Client: How does a binder grip a surface that mixes charged side chains with exposed hydrophobic patches? That is the problem at this site on an acylphosphatase from the Parcubacteria group.

Target sequence: MPRAHSKVALRVVRNDESRVRFPVSPQKMPKHLNILISGAVQGVFFRAHAKKKADELGITGFVMNQRDRRVYIEAEGPAGALQQLVDWCKEGPDSAEVSSVEIKEGKVVNFSDFQIKY

Starting nanobody: QVQLQESGGGLVQAGGSLRLSCAVSGSLSNFIFMGWYRQAPGKQREFVASIEKKGKTFYRDSVKGRFTISRDNAKNTVYLQMNSLKPEDTAVYYCNAIAENEDGDDDGDEYWGQGTQVTVSS

This is the structural model for those sequences.
């Protein structure tokens, strides 16, 4: 699958009705987060679950295991979606024991999809 | 070697239904996730639905209540039942899987089918 620059999907703002009509974020500009997850987080399918969660949220980037037993994610998307991913990372999959999640903002590089790196 | 083969696409009027099938070589018990993505012309591929090994399902918000993902282990097949179809559902639909790999880590190997066209006329 060739990489392509993604178009930001227009999200509509919901009023008190059950519809989303306008962007939730005023800028629609994606943010880039570097996320470092510590704990008992390898060997528990963290990367597979992270990929699926990111895809569900429309987040691009990648997830990888690090040699020091941490999991590392770079994620790009709307701020609200990224917050949901970060919140998920604090729990992880059922078998994980997450001890900390460190977050740093980075420069947007415009990933085209979300990948597991090996 | 895992192979995924989609079928069931076609042309349908708005409001109609289609059922997509994904025939899987190998055992479904080796998969962490099975699912469906779609790609309309000129757009990025987007998530539609997935089912995890234990049976929990996940859906894109715009298809919730209209689409249902399921699997049949006896037939080694994953399905996407698509009801109340809209013109904006027009896309190539791809079966996707993430499977456990042999190397002992939780890397997961990702597999894609070749796609089946769904066209919803207004």
């Amino acid at each position: 699958m060739p990489r392509a620059h993604s178009k930001v999907a227009l999200r509509v703002v919901r009023n008190d009705e059950s519809r989303v009509r306008f962007p939730v974020s005023p800028q629609k500009m994606p943010k880039h987060l570097n996320i470092l997850i510590s704990g008992a987080v390898q060997g528990v399918f963290f990367r597979a679950h992270a990929k699926k969660k990111a895809d569900e949220l429309g987040i691009t980037g990648f997830v990888m295991n690090q040699r020091d037993r941490r999991v590392y994610i770079e994620a790009e998307g709307p701020a609200g979606a990224l917050q949901q991913l970060v919140d998920w990372c604090k729990e992880g999959p059922d078998s994980a024991e997450v001890s900390s999640v460190e977050i740093k903002e980075g420069k947007v590089v415009n990933f085209s999809d979300f990948q597991i790196k090996y | 070697q895992v192979q995924l083969q989609e079928s069931g696409g076609g042309l349908v009027q708005a409001g109609g239904s289609l059922r997509l099938s994904c025939a899987v070589s190998g055992s479904l018990s080796n998969f962490i996730f099975m699912g469906w993505y779609r790609q309309a012309p000129g757009k990025q591929r987007e998530f539609v639905a997935s089912i995890e090994k234990k049976g929990k399902t996940f859906y894109r918000d715009s298809v919730k209540g209209r689409f249902t993902i399921s699997r049949d282990n006896a037939k080694n097949t994953v399905y996407l039942q698509m009801n109340s179809l809209k013109p904006e559902d027009t896309a190539v639909y791809y079966c996707n899987a993430i499977a456990e790999n042999e190397d002992g880590d939780d890397d997961g190997d990702e597999y894609w089918g070749q796609g089946t066209q769904v066209t919803v006329s207004s």

Consultant: It has to cover the nonpolar parts while finding partners for the charges it buries. All structures here are computed, and every effect on binding is a calculated estimate rather than a measurement. Residues are numbered sequentially along each chain, without an antibody numbering scheme, and each variant is compared with the incumbent, the best design so far.

Client: In the binder's CDR3, Glu100 rests against target Phe45. What does Glu100Ala do?

Consultant: It is predicted to boost binding greatly and becomes the incumbent. Alanine still touches Phe45, while binder Ile98 gains contact with target Ile116 and binder Asp107 hydrogen-bonds to the backbone of target Ala48. Removing a charge beside an aromatic ring probably lets the loop settle closer.

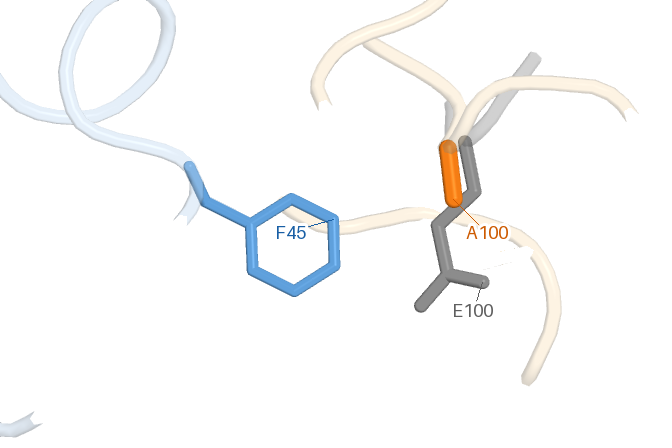
Glu100Ala beside target Phe45, with the old side chain gray, the new one orange and target residues blue. These views use one predicted model apiece and draw its polar contacts as dashes; the text follows the consensus of the predictions, so the two can differ.

Client: Ile32, in CDR1, lies against target Phe45 and Ala48. How does Ile32Leu fare?

Consultant: It underperforms badly in silico. Leucine keeps Phe45 but loses Ala48, and binder Ile98 comes away from target Ala48, Lys52 and Ile116. Isoleucine's branch near the backbone may support the neighboring packing in a way its isomer cannot.

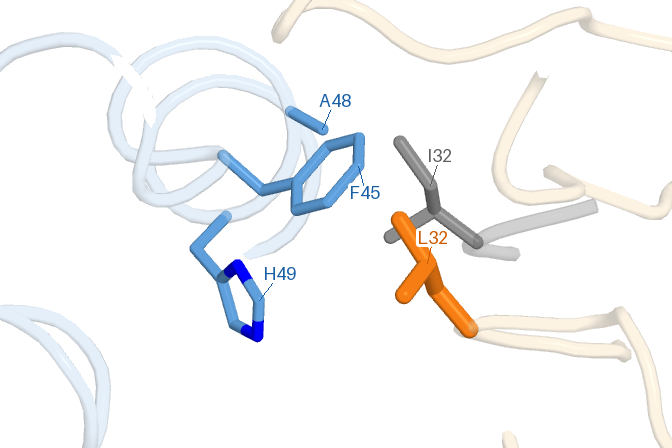
Ile32Leu with target Phe45, Ala48 and His49.

Client: The backbone of CDR3's Gly108 hydrogen-bonds to target Tyr118. What about Gly108Asp?

Consultant: It is predicted to diminish binding sharply. Aspartate only grazes Tyr118, and binder Asp106 and Asp107 lose their salt bridge and backbone hydrogen bond, respectively, to target Arg47. The loop may need a conformation that glycine adopts most easily.

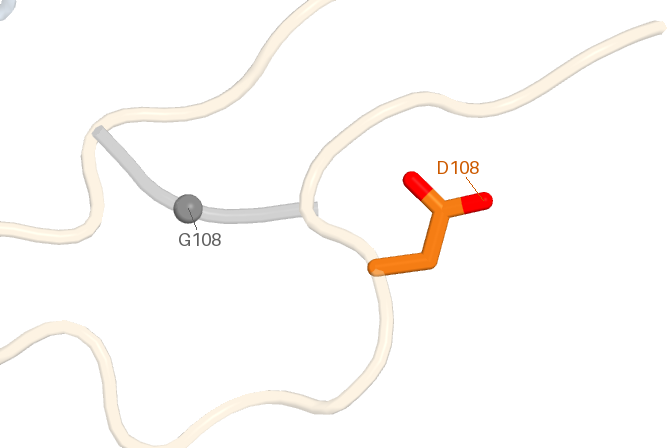
Gly108Asp, with the earlier binder laid onto the new pose and no target residue close enough to draw.

Client: Nearby, binder Asp106 hydrogen-bonds to the backbone of target Gly43 and pairs with target Arg47. What happens with Asp106Phe?

Consultant: The variant underperforms by a wide margin in silico. It has no reliable docked arrangement, so its contacts cannot be read. Phenylalanine can make neither polar interaction, which is a plausible cause.

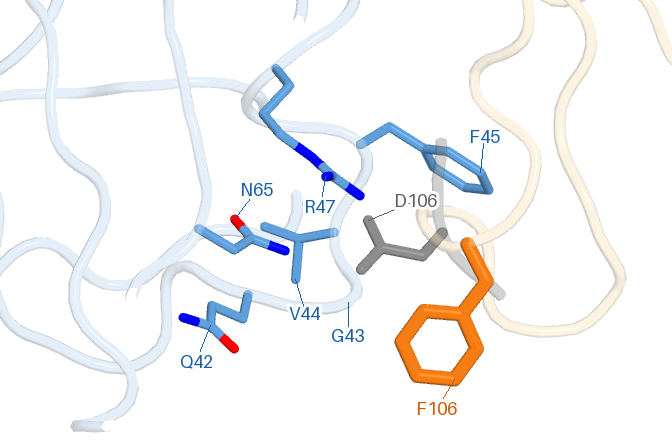
Asp106Phe laid onto the earlier design's pose, with target Gln42 to Phe45, Arg47 and Asn65.

Client: Binder Asp107 touches target Phe45, forms a salt bridge with target Arg47, and hydrogen-bonds to the backbone of Arg47 and Ala48. And Asp107Asn?

Consultant: That is predicted to diminish binding. Asparagine hydrogen-bonds to Arg47 and touches target Tyr118, but the salt bridge and the bond to Ala48 disappear. Since the shapes are so similar, the charge probably matters, as expected where backbone NH groups lie near the start of a helix.

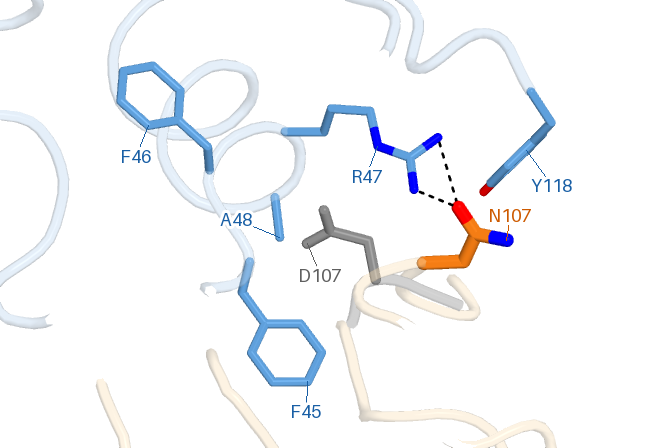
Asp107Asn with target Phe45, Phe46, Arg47, Ala48 and Tyr118.

Client: Over in CDR2, Glu52 only brushes target His49. What comes of Glu52Leu?

Consultant: It underperforms heavily in silico, and its placement on the target is uncertain. So light a contact does not explain the loss, though the glutamate might complement this lysine-rich face at a distance.

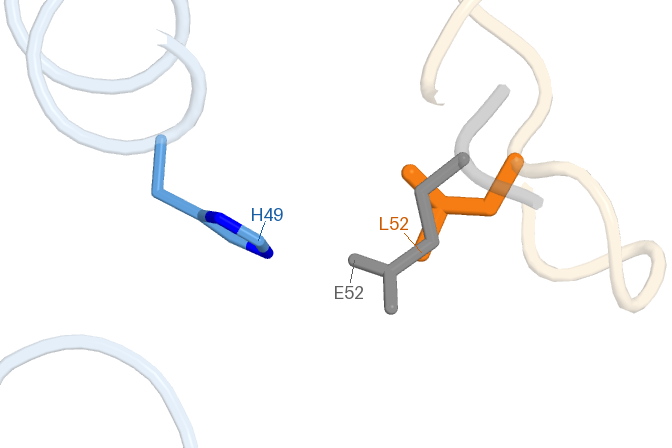
Glu52Leu beside target His49.

Client: Gly104, in CDR3, hardly meets target Phe45. How about Gly104His?

Consultant: Predicted binding is greatly diminished. Histidine finds no lasting partner, and binder Asp107 loses its hold on target Ala48. Glycine may allow a turn that positions the aspartates following it.

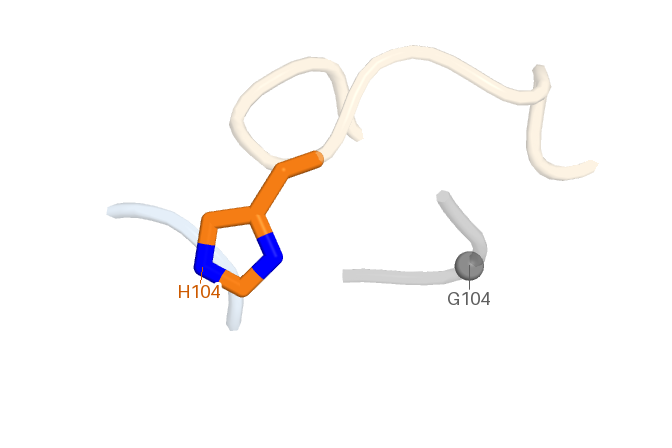
Gly104His, with the earlier binder laid onto the new pose and no target residue near enough to show.

Client: Back at binder Asp106, with its links to target Gly43 and Arg47, what does Asp106Gly do?

Consultant: It, too, underperforms severely in silico. Glycine merely skims target Phe45, Arg47 and Ile116, and binder Asp107 loses its backbone hydrogen bonds to target Arg47 and Ala48. With both a large and a tiny replacement faring poorly, the missing carboxylate is a likelier cause than size.

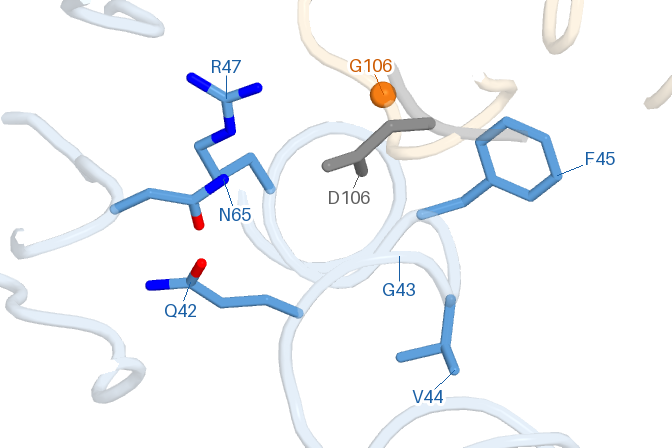
Asp106Gly with target Gln42 to Phe45, Arg47 and Asn65.

Client: Glu110, late in CDR3, lies against target Lys51 and forms a salt bridge with it. What is the verdict on Glu110Thr?

Consultant: It is predicted to diminish binding substantially, and no dependable pose emerges. Short, neutral threonine presumably cannot replace glutamate's reach or charge.

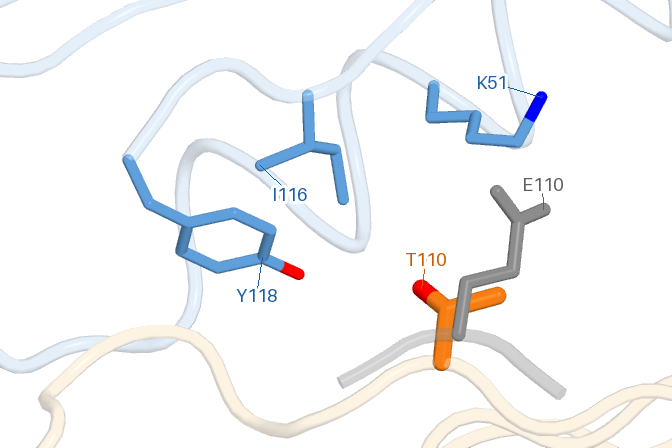
Glu110Thr with target Lys51, Ile116 and Tyr118.

Client: CDR1's Phe33 nestles against target Ala48, His49 and Lys52. What about Phe33Trp?

Consultant: In silico it underperforms by a long way. The binder shifts, tryptophan retains only Lys52, and binder Ile32 and Ile98 both leave target Ala48. New hydrogen bonds elsewhere do not compensate. The larger ring probably does not fit against this helix.

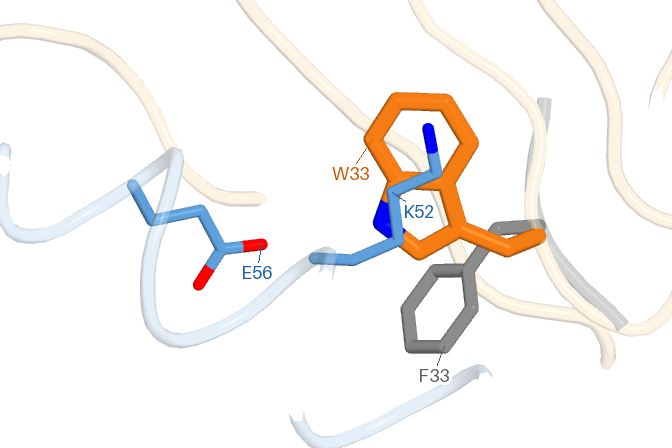
Phe33Trp with target Lys52 and Glu56, the earlier binder laid onto the new pose.

Client: Asp109, in CDR3, makes only glancing contact with target Tyr118. How does Asp109Pro do?

Consultant: It outperforms the incumbent in silico and is carried forward. Proline touches Tyr118 just as lightly, so contacts do not explain the gain. It may stiffen the loop in a useful shape, or relieve crowding among its negative charges.

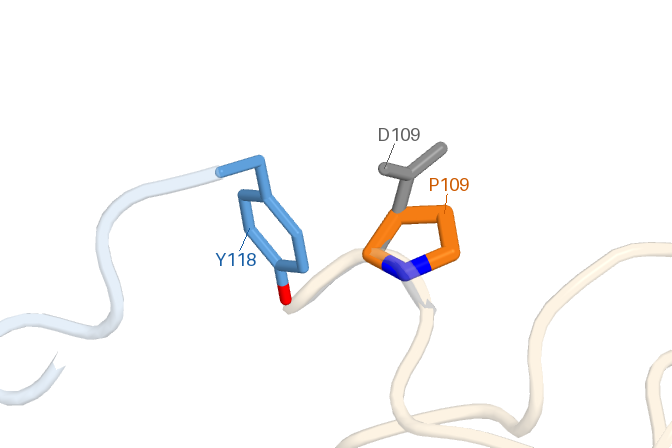
Asp109Pro beside target Tyr118.

Client: Ser50, in CDR2, sits against target Lys52. What follows from Ser50Gly?

Consultant: The substitution is predicted to diminish binding markedly. Glycine makes no consistent contact, and target Lys52 also loses its hydrogen bonds to binder Tyr37 and Asn96 and its packing with binder Ile98. Serine seems to help wall in that lysine.

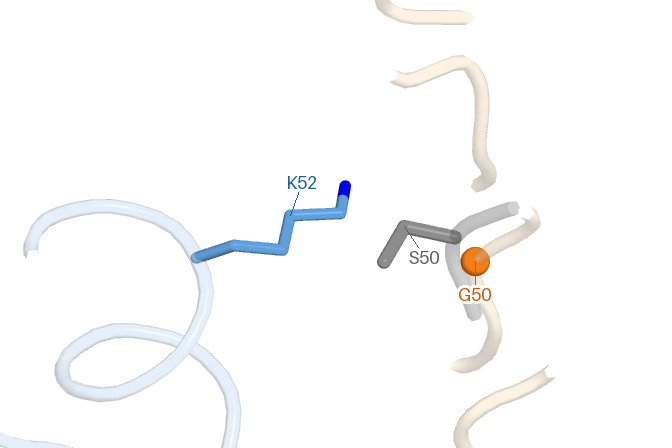
Ser50Gly beside target Lys52.

Client: Returning to binder Gly108 and its backbone bond to target Tyr118, what about Gly108Ser?

Consultant: This variant underperforms in silico. The bond survives, but target Lys51 loses its salt bridge with binder Glu110 and its contact with binder Ile98, despite new packing elsewhere. Together with the aspartate result, this suggests that a side chain here disturbs the loop.

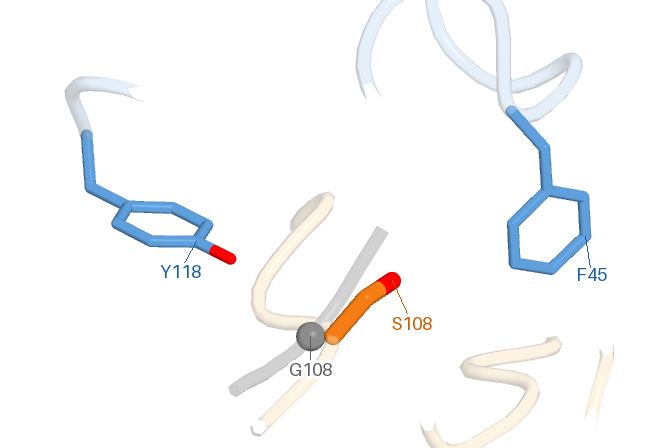
Gly108Ser with target Phe45 and Tyr118.

Client: And Phe33Leu, at the binder position covering target Ala48, His49 and Lys52?

Consultant: Predicted binding is essentially unchanged, so the incumbent stays. Leucine covers the same residues. Target Lys52 trades hydrogen bonds with binder Tyr37 and Asn96 for packing with binder Phe47 and Phe58. Position 33 apparently needs a hydrophobic group smaller than tryptophan, but not necessarily an aromatic one.

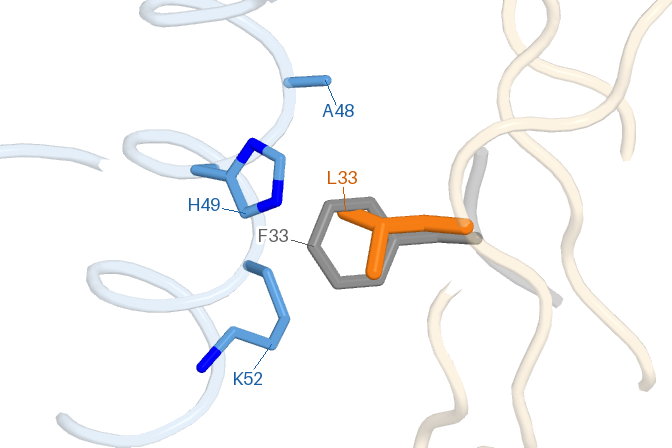
Phe33Leu with target Ala48, His49 and Lys52.

Client: Tyr59, in CDR2, scarcely reaches target Glu56. What does Tyr59Lys bring?

Consultant: It is predicted to boost binding and joins the incumbent. Its backbone hydrogen-bonds to Glu56, binder Phe58 gains packing with target Lys52 and Lys53, and binder Asp106 bonds to target Asn65. The positive charge may suit this acidic end of the helix, but no salt bridge appears, so closer seating of CDR2 could equally be the reason.

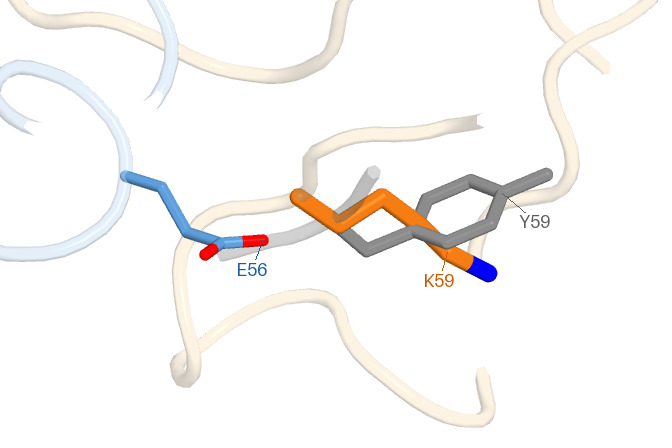
Tyr59Lys beside target Glu56.

Client: Asp105, in CDR3, lightly brushes target Gly43, Val44 and Phe45. What about Asp105Gln?

Consultant: It performs about the same in silico and is not kept. Glutamine makes the same faint contacts, which suggests that this charge contributes little, unlike those at binder positions 106 and 107.

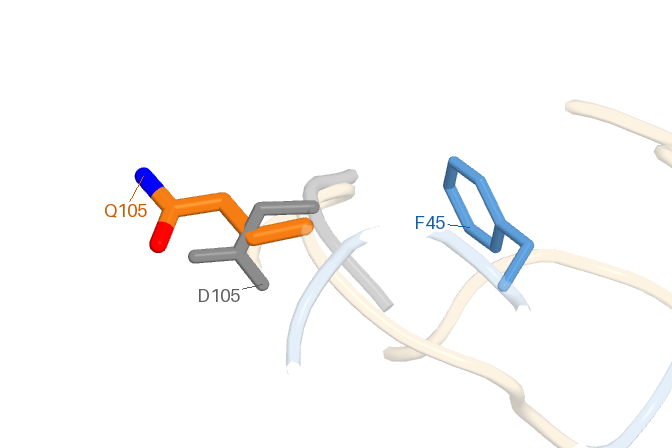
Asp105Gln beside target Phe45.

Client: Which design is best overall?

Consultant: The one carrying Tyr59Lys/Glu100Ala/Asp109Pro. It far outperforms the starting nanobody in silico, and its interface is predicted with confidence.

Final sequence: QVQLQESGGGLVQAGGSLRLSCAVSGSLSNFIFMGWYRQAPGKQREFVASIEKKGKTFKRDSVKGRFTISRDNAKNTVYLQMNSLKPEDTAVYYCNAIAANEDGDDDGPEYWGQGTQVTVSS

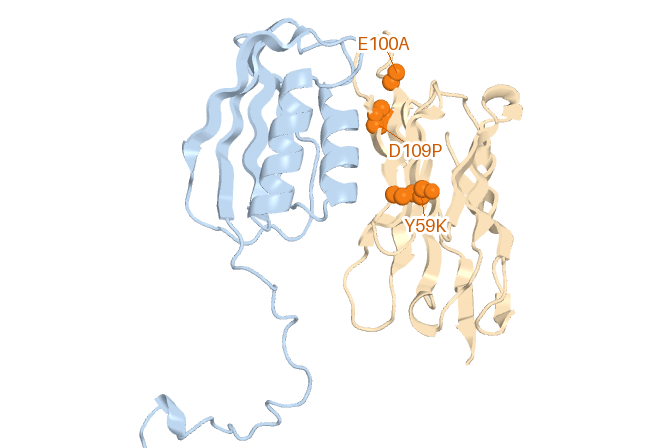
The whole final complex, with the target pale blue, the binder pale orange and the side chains that differ from the start as orange spheres.

Client: So what does this target want from a binder?

Consultant: The predictions favor aspartates at binder positions 106 and 107, engaging target Arg47 and the backbone around Gly43 and Ala48. They favor glycines at 104 and 108 and proline at 109, probably to shape that loop. Beside target Phe45 and Ala48, they favor well-fitted nonpolar side chains on the binder: Ile32, Ala100, and phenylalanine or leucine at 33, with Ile98 packing alongside.

Further along the helix, the modelled interface surrounds target Lys52 with binder Tyr37, Ser50, Phe58, Asn96 and Ile98, while binder Phe47 and the backbone of Lys59 meet target Glu56. Binder Glu52 and Glu110 are worth keeping, although the first makes little contact and the second's salt bridge is not evident in the final model.

The predictions argue against glutamate at binder position 100, extra bulk at 33, leucine at 32, removing the side chain at 50, adding one at 104 or 108, and neutralizing Asp106 or Asp107.